# Side-chain requirements of a minibinder against a DUF3467 protein

An exposed β-strand poses two chemical problems for a binder. Its backbone amides and carbonyls need hydrogen-bond partners in place of water, and the polar and nonpolar side chains beside it need a complementary surface. The site on the DUF3467 domain-containing protein from Methanosarcinales combined such a strand with neighbouring strands and loops, and it was paired here with a 93-residue minibinder.

Target sequence: MDKENKTEQTAEKVKRIDFTFYSNLAMVSCSDSDFFIDFMQGPPEGDALSTARIFMAPEHAKRVLKALEKVITEFEERKQVQEE

Starting binder sequence: HRELTKADKAKYRSYAVVSSDLLSDPMVRVIGGLARDYPNLDVVIFEPKYASSAAGRGRRLTPADYRRGRRRARRLARRHGIDVSRLIFVRLN

All structures and outcomes described here were computed, and none was tested experimentally. Each step applied one or more substitutions to the working design, meaning the best design up to that point.

In the starting model, the binder's first strand ran along the target strand, with backbone hydrogen bonds from binder R13, Y15 and V17 to target C30, V28 and A26, respectively. Binder L4, Y12 and Y38 gathered around target F36. The binder's second helix lay across target L25, M40, G42, P44 and L49.

## The second helix, the paired strand and the outer loops

Step 1, R29I, scored level with the starting design. Binder R29, in the second helix, had only grazed target P44 and G46, and isoleucine made no lasting contact. Binder P26 also lost its packing against target P44, at no apparent net cost. The substitution was not kept.

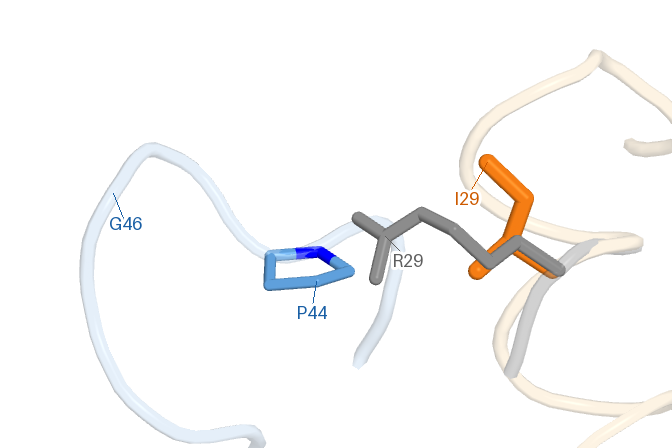
R29I near target P44 and G46, with the old side chain in gray, the new one in orange and target residues in blue. Dashes in these pictures mark polar contacts in a single prediction; the text goes by what most predictions agree on, which may be fewer bonds.

In step 2, R13H/S14V/R29Q/L41N scored far below the working design and was discarded. The binder could no longer be placed reliably, so its new contacts could not be read. Previously, binder S14 had rested against target M27 and S29 and hydrogen-bonded to the latter, while binder L41, in the second strand, had also met target M27. Losing the serine hydroxyl or making position 41 polar may have done harm, but neither change was isolated.

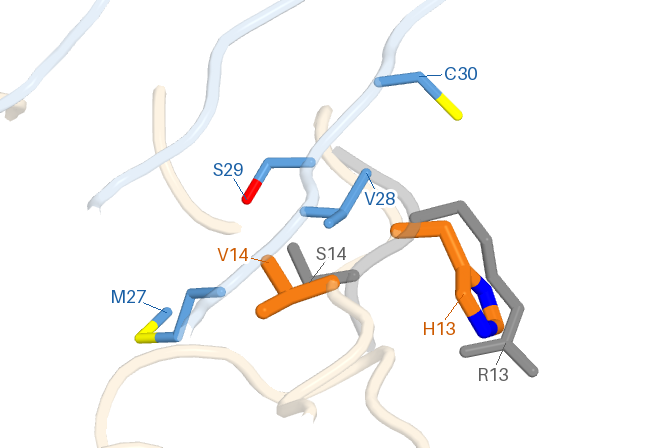
S14V and R13H beside target M27, V28, S29 and C30.

Step 3 introduced N93D, which scored about the same as the working design and was not adopted. The binder's C-terminal asparagine had only brushed target E76, and aspartate found no steady partner, so there was probably little to lose.

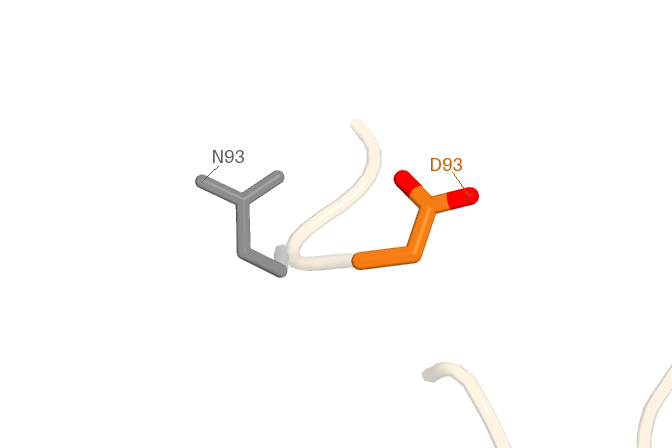
N93D, with no target residue near enough to be drawn.

R57Q, in step 4, also scored on a par with the working design. Binder R57 had formed a salt bridge from its loop to target E83, whereas neutral glutamine made no persistent contact. The ion pair apparently contributed little, as is common where water competes for both charges. Arginine stayed.

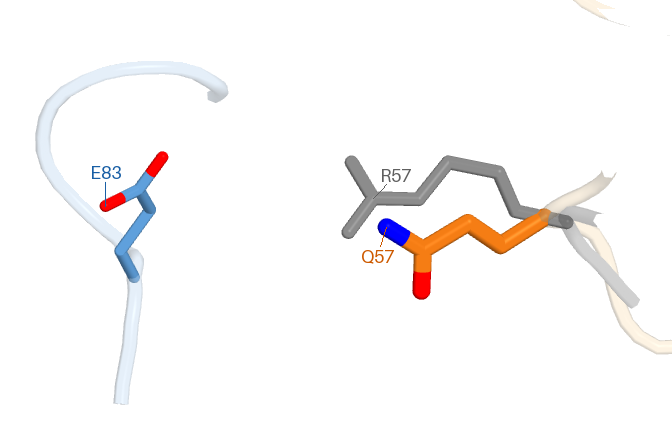
R57Q and target E83.

With M27G in step 5, the binder scored below the working design, and methionine was retained. Binder M27, in the second helix, had lain against target G42. Glycine merely grazed target L25, and binder L22 lost its contact with target N24. The cost may have come from the missing nonpolar bulk, from glycine's tendency to loosen helices, or from both.

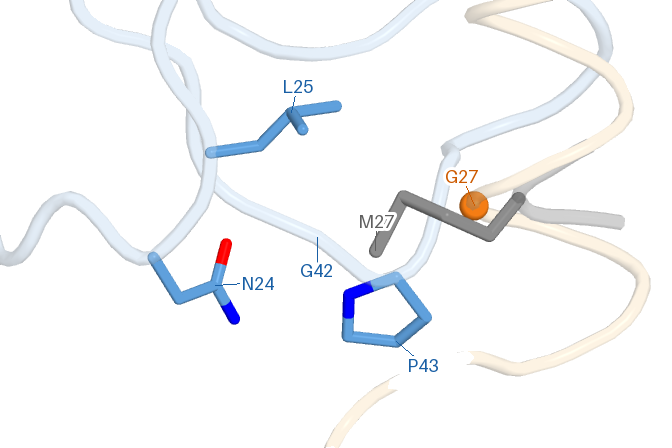
Binder M27G among target N24, L25, G42 and P43.

Step 6, R13H/Y15L/Y38P/A54G, scored far below the working design and was dropped. No dependable bound arrangement emerged. Binder R13 and Y15 had paired with the target strand, and the loop residue Y38 had covered target M27 and F36 while hydrogen-bonding to target R53. Binder A54 had made no steady contact. Proline removed an aromatic ring and restricted the backbone, a plausible cause that could not be separated from the other substitutions.

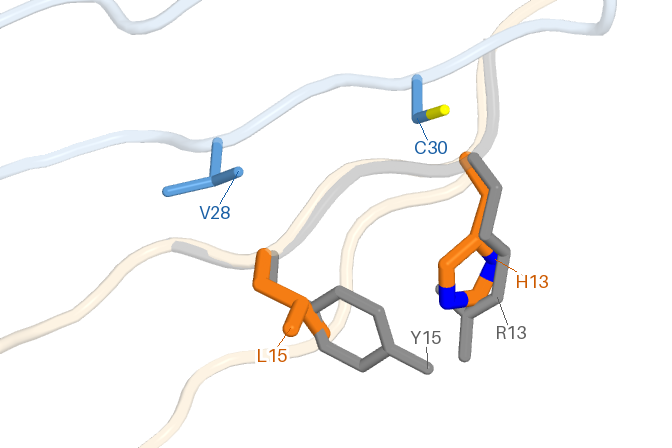
R13H and Y15L opposite target V28 and C30.

## The sheet face around target M27 and its surroundings

In step 7, A16V scored above the working design. Binder A16, in the paired strand, had scarcely reached target A26 and M27, whereas valine packed against the target methionine. In the second helix, binder M27 exchanged target G42 for L49, binder V30 gained target D47, and binder I31 lost target L25. Valine's branched side chain suits β-strands and probably filled space that alanine had left open. A16V was carried forward.

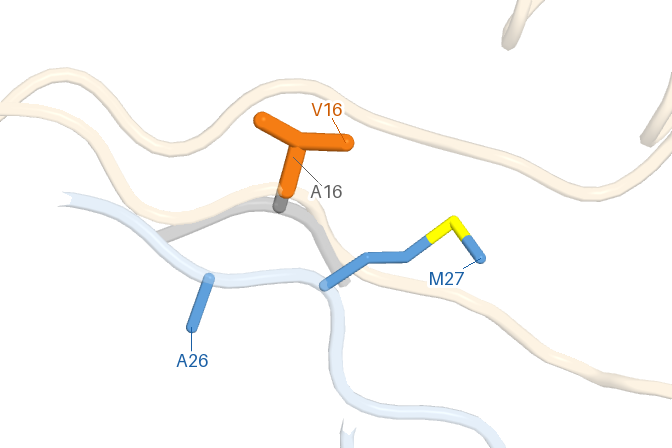
A16V beside target A26 and M27.

Y38F, in step 8, scored level with the new working design and was not taken up. Phenylalanine preserved the packing against target M27 and F36 but lacked the hydroxyl that had bonded to target R53. That hydrogen bond therefore seemed dispensable while the ring remained.

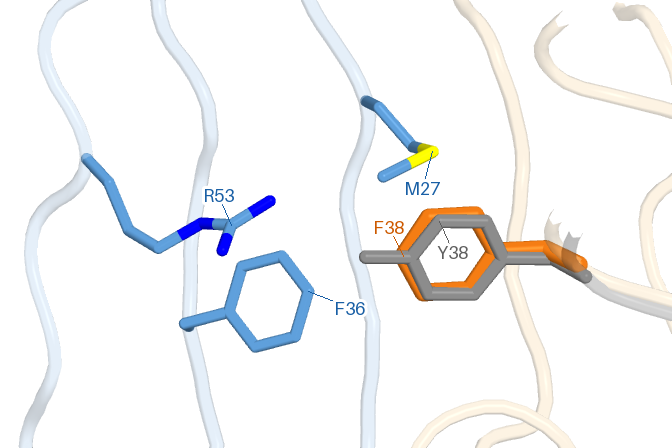
Y38F with target M27, F36 and R53.

Step 9 combined L4R/R13K/S14K/Y15H and scored far below the working design. The backbone hydrogen bonds at binder positions 13 and 15 survived, and K14 still bonded to target S29, but the binder shifted. Position 4 lost target F36, and both position 14 and V16 lost target M27, with V16 now meeting target L25. Binder P26 slid from target P44 to P43, and binder M27 from target L49 to G42. Long, charged side chains may have been poorly suited to this nonpolar patch, although no single substitution could be blamed. None was kept.

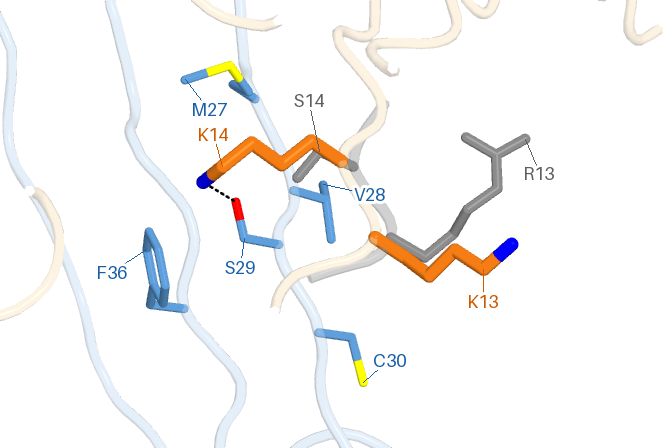
S14K and R13K with target M27, V28, S29, C30 and F36.

S53G left the score essentially unchanged in step 10 and was set aside. Neither serine nor glycine at this binder loop position made steady contact with the target.

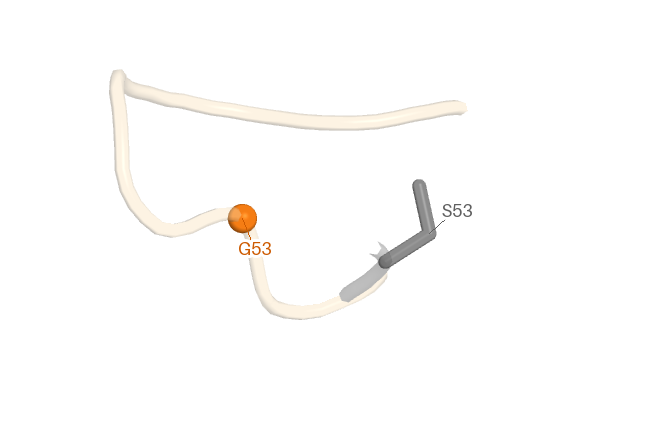
S53G, with the old binder superimposed on the new pose and no target residue close enough to be drawn.

In step 11, K11H/V17R/V30I/L41I scored far below the working design and was rejected. Position 11, in the binder's first helix, still skimmed target C30 and S31, and binder R17 kept the backbone bond to target A26. Binder I30 held target P44 and L49 but lost D47, while binder I41 and V16 gained packing against target M27 and L25, respectively. These modest changes did not explain so large a drop.

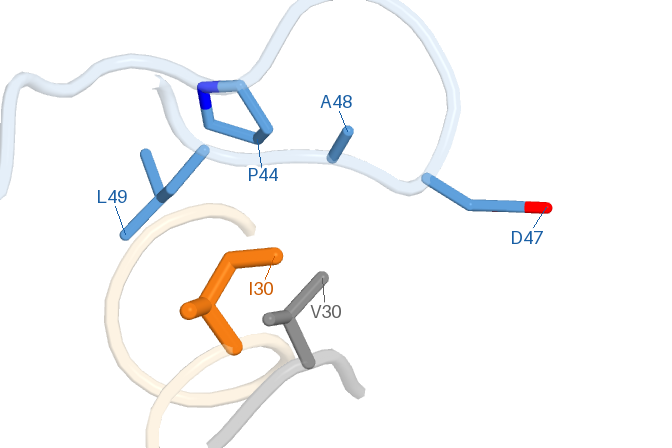
V30I against target P44, D47, A48 and L49.

## The region around target N24 and L25, and the binder's loops

Step 12, Y15W/L22R/M27L/L41H, scored below the working design and was not retained. Binder W15 maintained the backbone bond to target V28. However, the packing of binder loop residue L22 against target N24 dwindled to a graze with arginine, and binder L27 kept target L49 without the L25 contact that methionine had made. Binder H41 lost an already faint contact with target M27. Thinner packing around target N24 and L25 was one possible explanation.

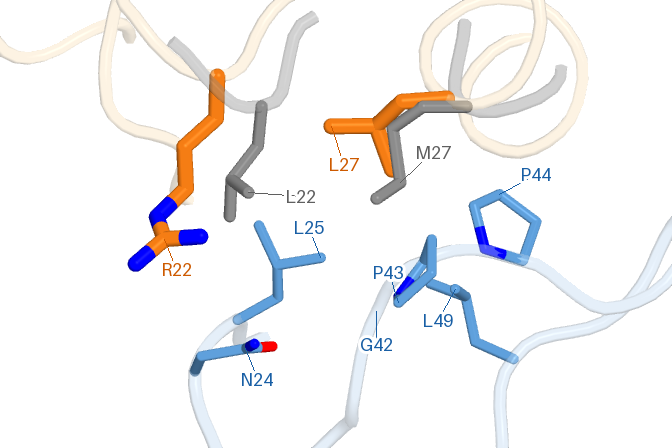
Binder M27L and L22R near target N24, L25, G42, P43, P44 and L49.

Y50N, in step 13, scored about even with the working design, which stayed as it was. Neither side chain at this binder loop position engaged the target steadily, consistent with the tolerance of a much smaller residue.

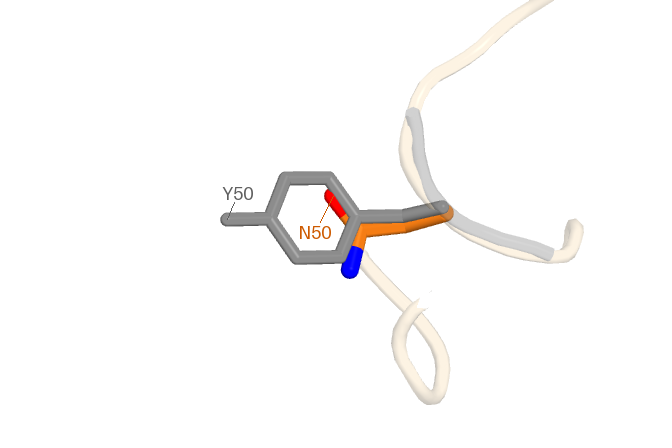
Y50N, with no target residue within drawing distance.

Step 14 brought together V18L/Y38F/Y50N/A51G and scored above the working design. In the paired strand, binder L18 lay against target L25, as valine had. Binder F38 kept target M27 and F36 without the bond to R53, and binder positions 50 and 51 remained without steady contacts. Because Y38F and Y50N had each been neutral alone, a better fit of the longer leucine was a reasonable inference, but an effect of A51G or of the combination could not be excluded. All four substitutions were carried forward.

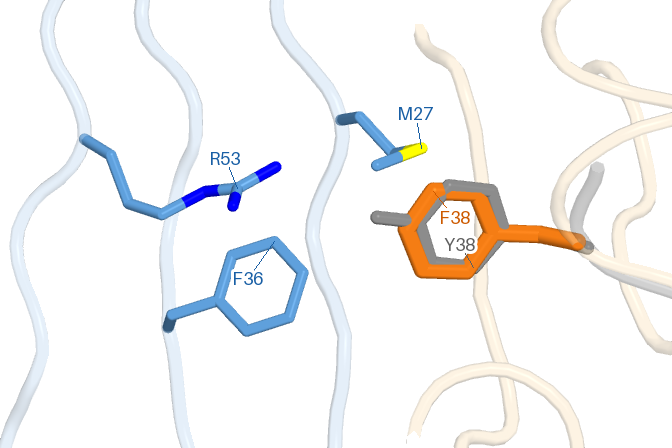
Y38F, one of this step's substitutions, beside target M27, F36 and R53.

In step 15, L22F scored below the updated working design, so leucine stayed. Phenylalanine did not maintain leucine's contact with target N24. Nearby, binder V17, L18 and M27 lost their packing against target A26, L25 and L49, respectively, while binder V16 gained target L25 and binder M27 gained target G42. The larger, rigid ring probably fitted this corner poorly and disturbed its neighbours, suggesting that hydrophobicity alone was insufficient.

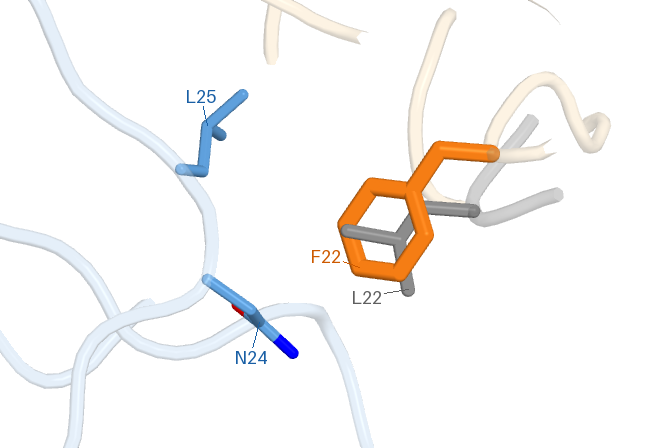
L22F near target N24 and L25.

R2M/R13Y/Y15L/L22A, in step 16, scored below the working design and was discarded. Near the binder's N-terminus, M2 settled against target F55, which arginine had only brushed, and binder Y13 and L15 preserved the strand pairing. Binder A22 no longer reached target N24, and binder V17 lost its packing against target A26. Both losses had also followed L22F, which pointed toward position 22 without establishing it as the cause.

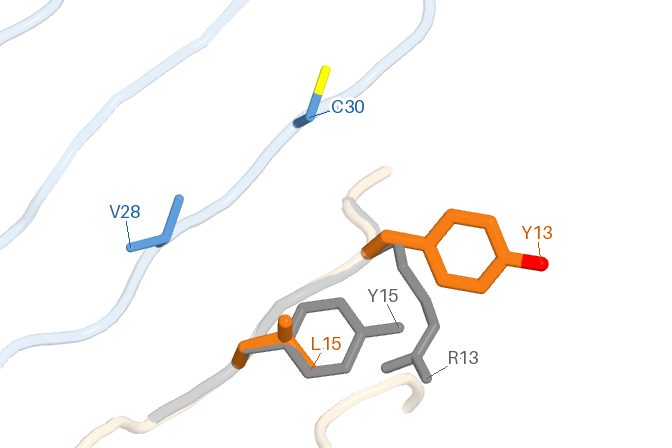
R13Y and Y15L opposite target V28 and C30.

Step 17, L4A/K11A/L22E/M27F, scored far below the working design and was not kept. Binder A4 lost target F36, binder E22 made only glancing contact with target N24, and binder A11 skimmed target C30 and S31 as lysine had. Binder F27 lay against target N24, G42 and P43 instead of L25 and L49, and binder V30 lost target D47. Nonpolar packing was thus lost in two separate regions, which may account for the size of the decline.

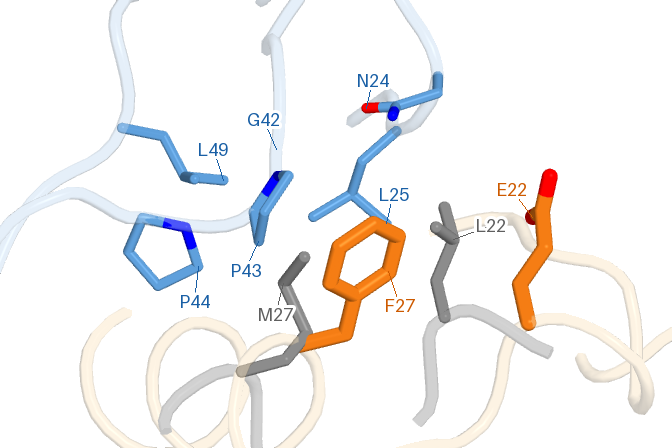
Binder M27F and L22E with target N24, L25, G42, P43, P44 and L49.

With R2D/L22I/P26N/L34Q in step 18, the binder scored below the working design, which was again retained. Binder D2 formed a salt bridge with target R53, and binder I22 and N26 preserved the contacts with target N24 and P44. In the second helix, binder L34 had packed against target M40, whereas glutamine only grazed target M27. Binder M27 also gained target G42, and binder V30 lost target D47. A polar amide at position 34 may have cost more than the new ion pair supplied, although neither was tested alone.

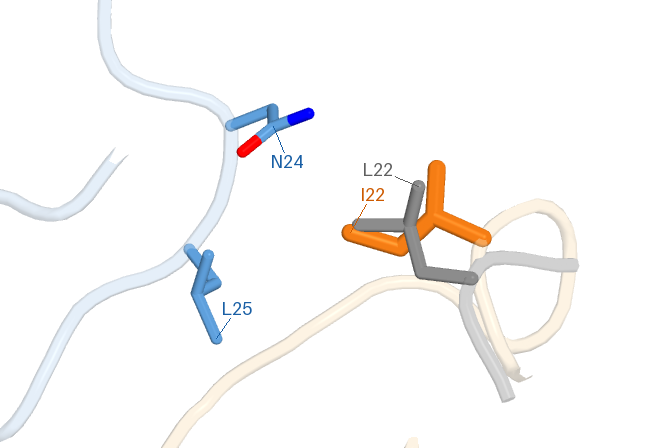
L22I beside target N24 and L25.

## The interface as a whole

The best design was the one from step 14, carrying A16V/V18L/Y38F/Y50N/A51G. It scored far above the starting design, and its interface was predicted with confidence. In this model, binder R29 also hydrogen-bonded to the backbone of target G46 and formed a salt bridge with target D47, while binder K49 sat near the like charge of target K79.

Final binder sequence: HRELTKADKAKYRSYVVLSSDLLSDPMVRVIGGLARDFPNLDVVIFEPKNGSSAAGRGRRLTPADYRRGRRRARRLARRHGIDVSRLIFVRLN

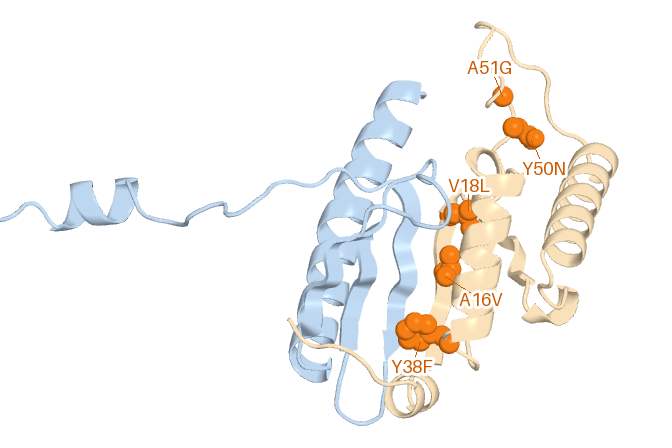
The final complex, with the target in pale blue, the binder in pale orange and side chains that differ from the start as orange spheres.

The predictions favored a binder strand paired with the target backbone through positions 13, 15 and 17 and surrounded by well-fitted, mostly nonpolar side chains. Pairing alone was insufficient, since several lower-scoring designs kept the backbone bonds at their substituted positions. Single substitutions gave the clearest preferences on the binder: valine over alanine at 16 against target M27, leucine over phenylalanine at 22 against target N24, and methionine over glycine at 27. Either tyrosine or phenylalanine served at 38, over target M27 and F36.

With less direct support, the favored binder placed L4 and Y12 against target F36, a small hydrogen-bonding S14 at target S29, L18 against target L25, P26 and V30 against target P44, and L34 against target M40. The predictions disfavored combinations that put charged or polar residues at binder positions 4, 17, 22, 34 or 41, replaced S14, or placed proline at 38, although individual contributions were unresolved. The salt bridge to target E83 and the hydrogen bond to target R53 could each be given up at little predicted cost, so the models favored preserving the close packing around the paired strand ahead of these polar contacts.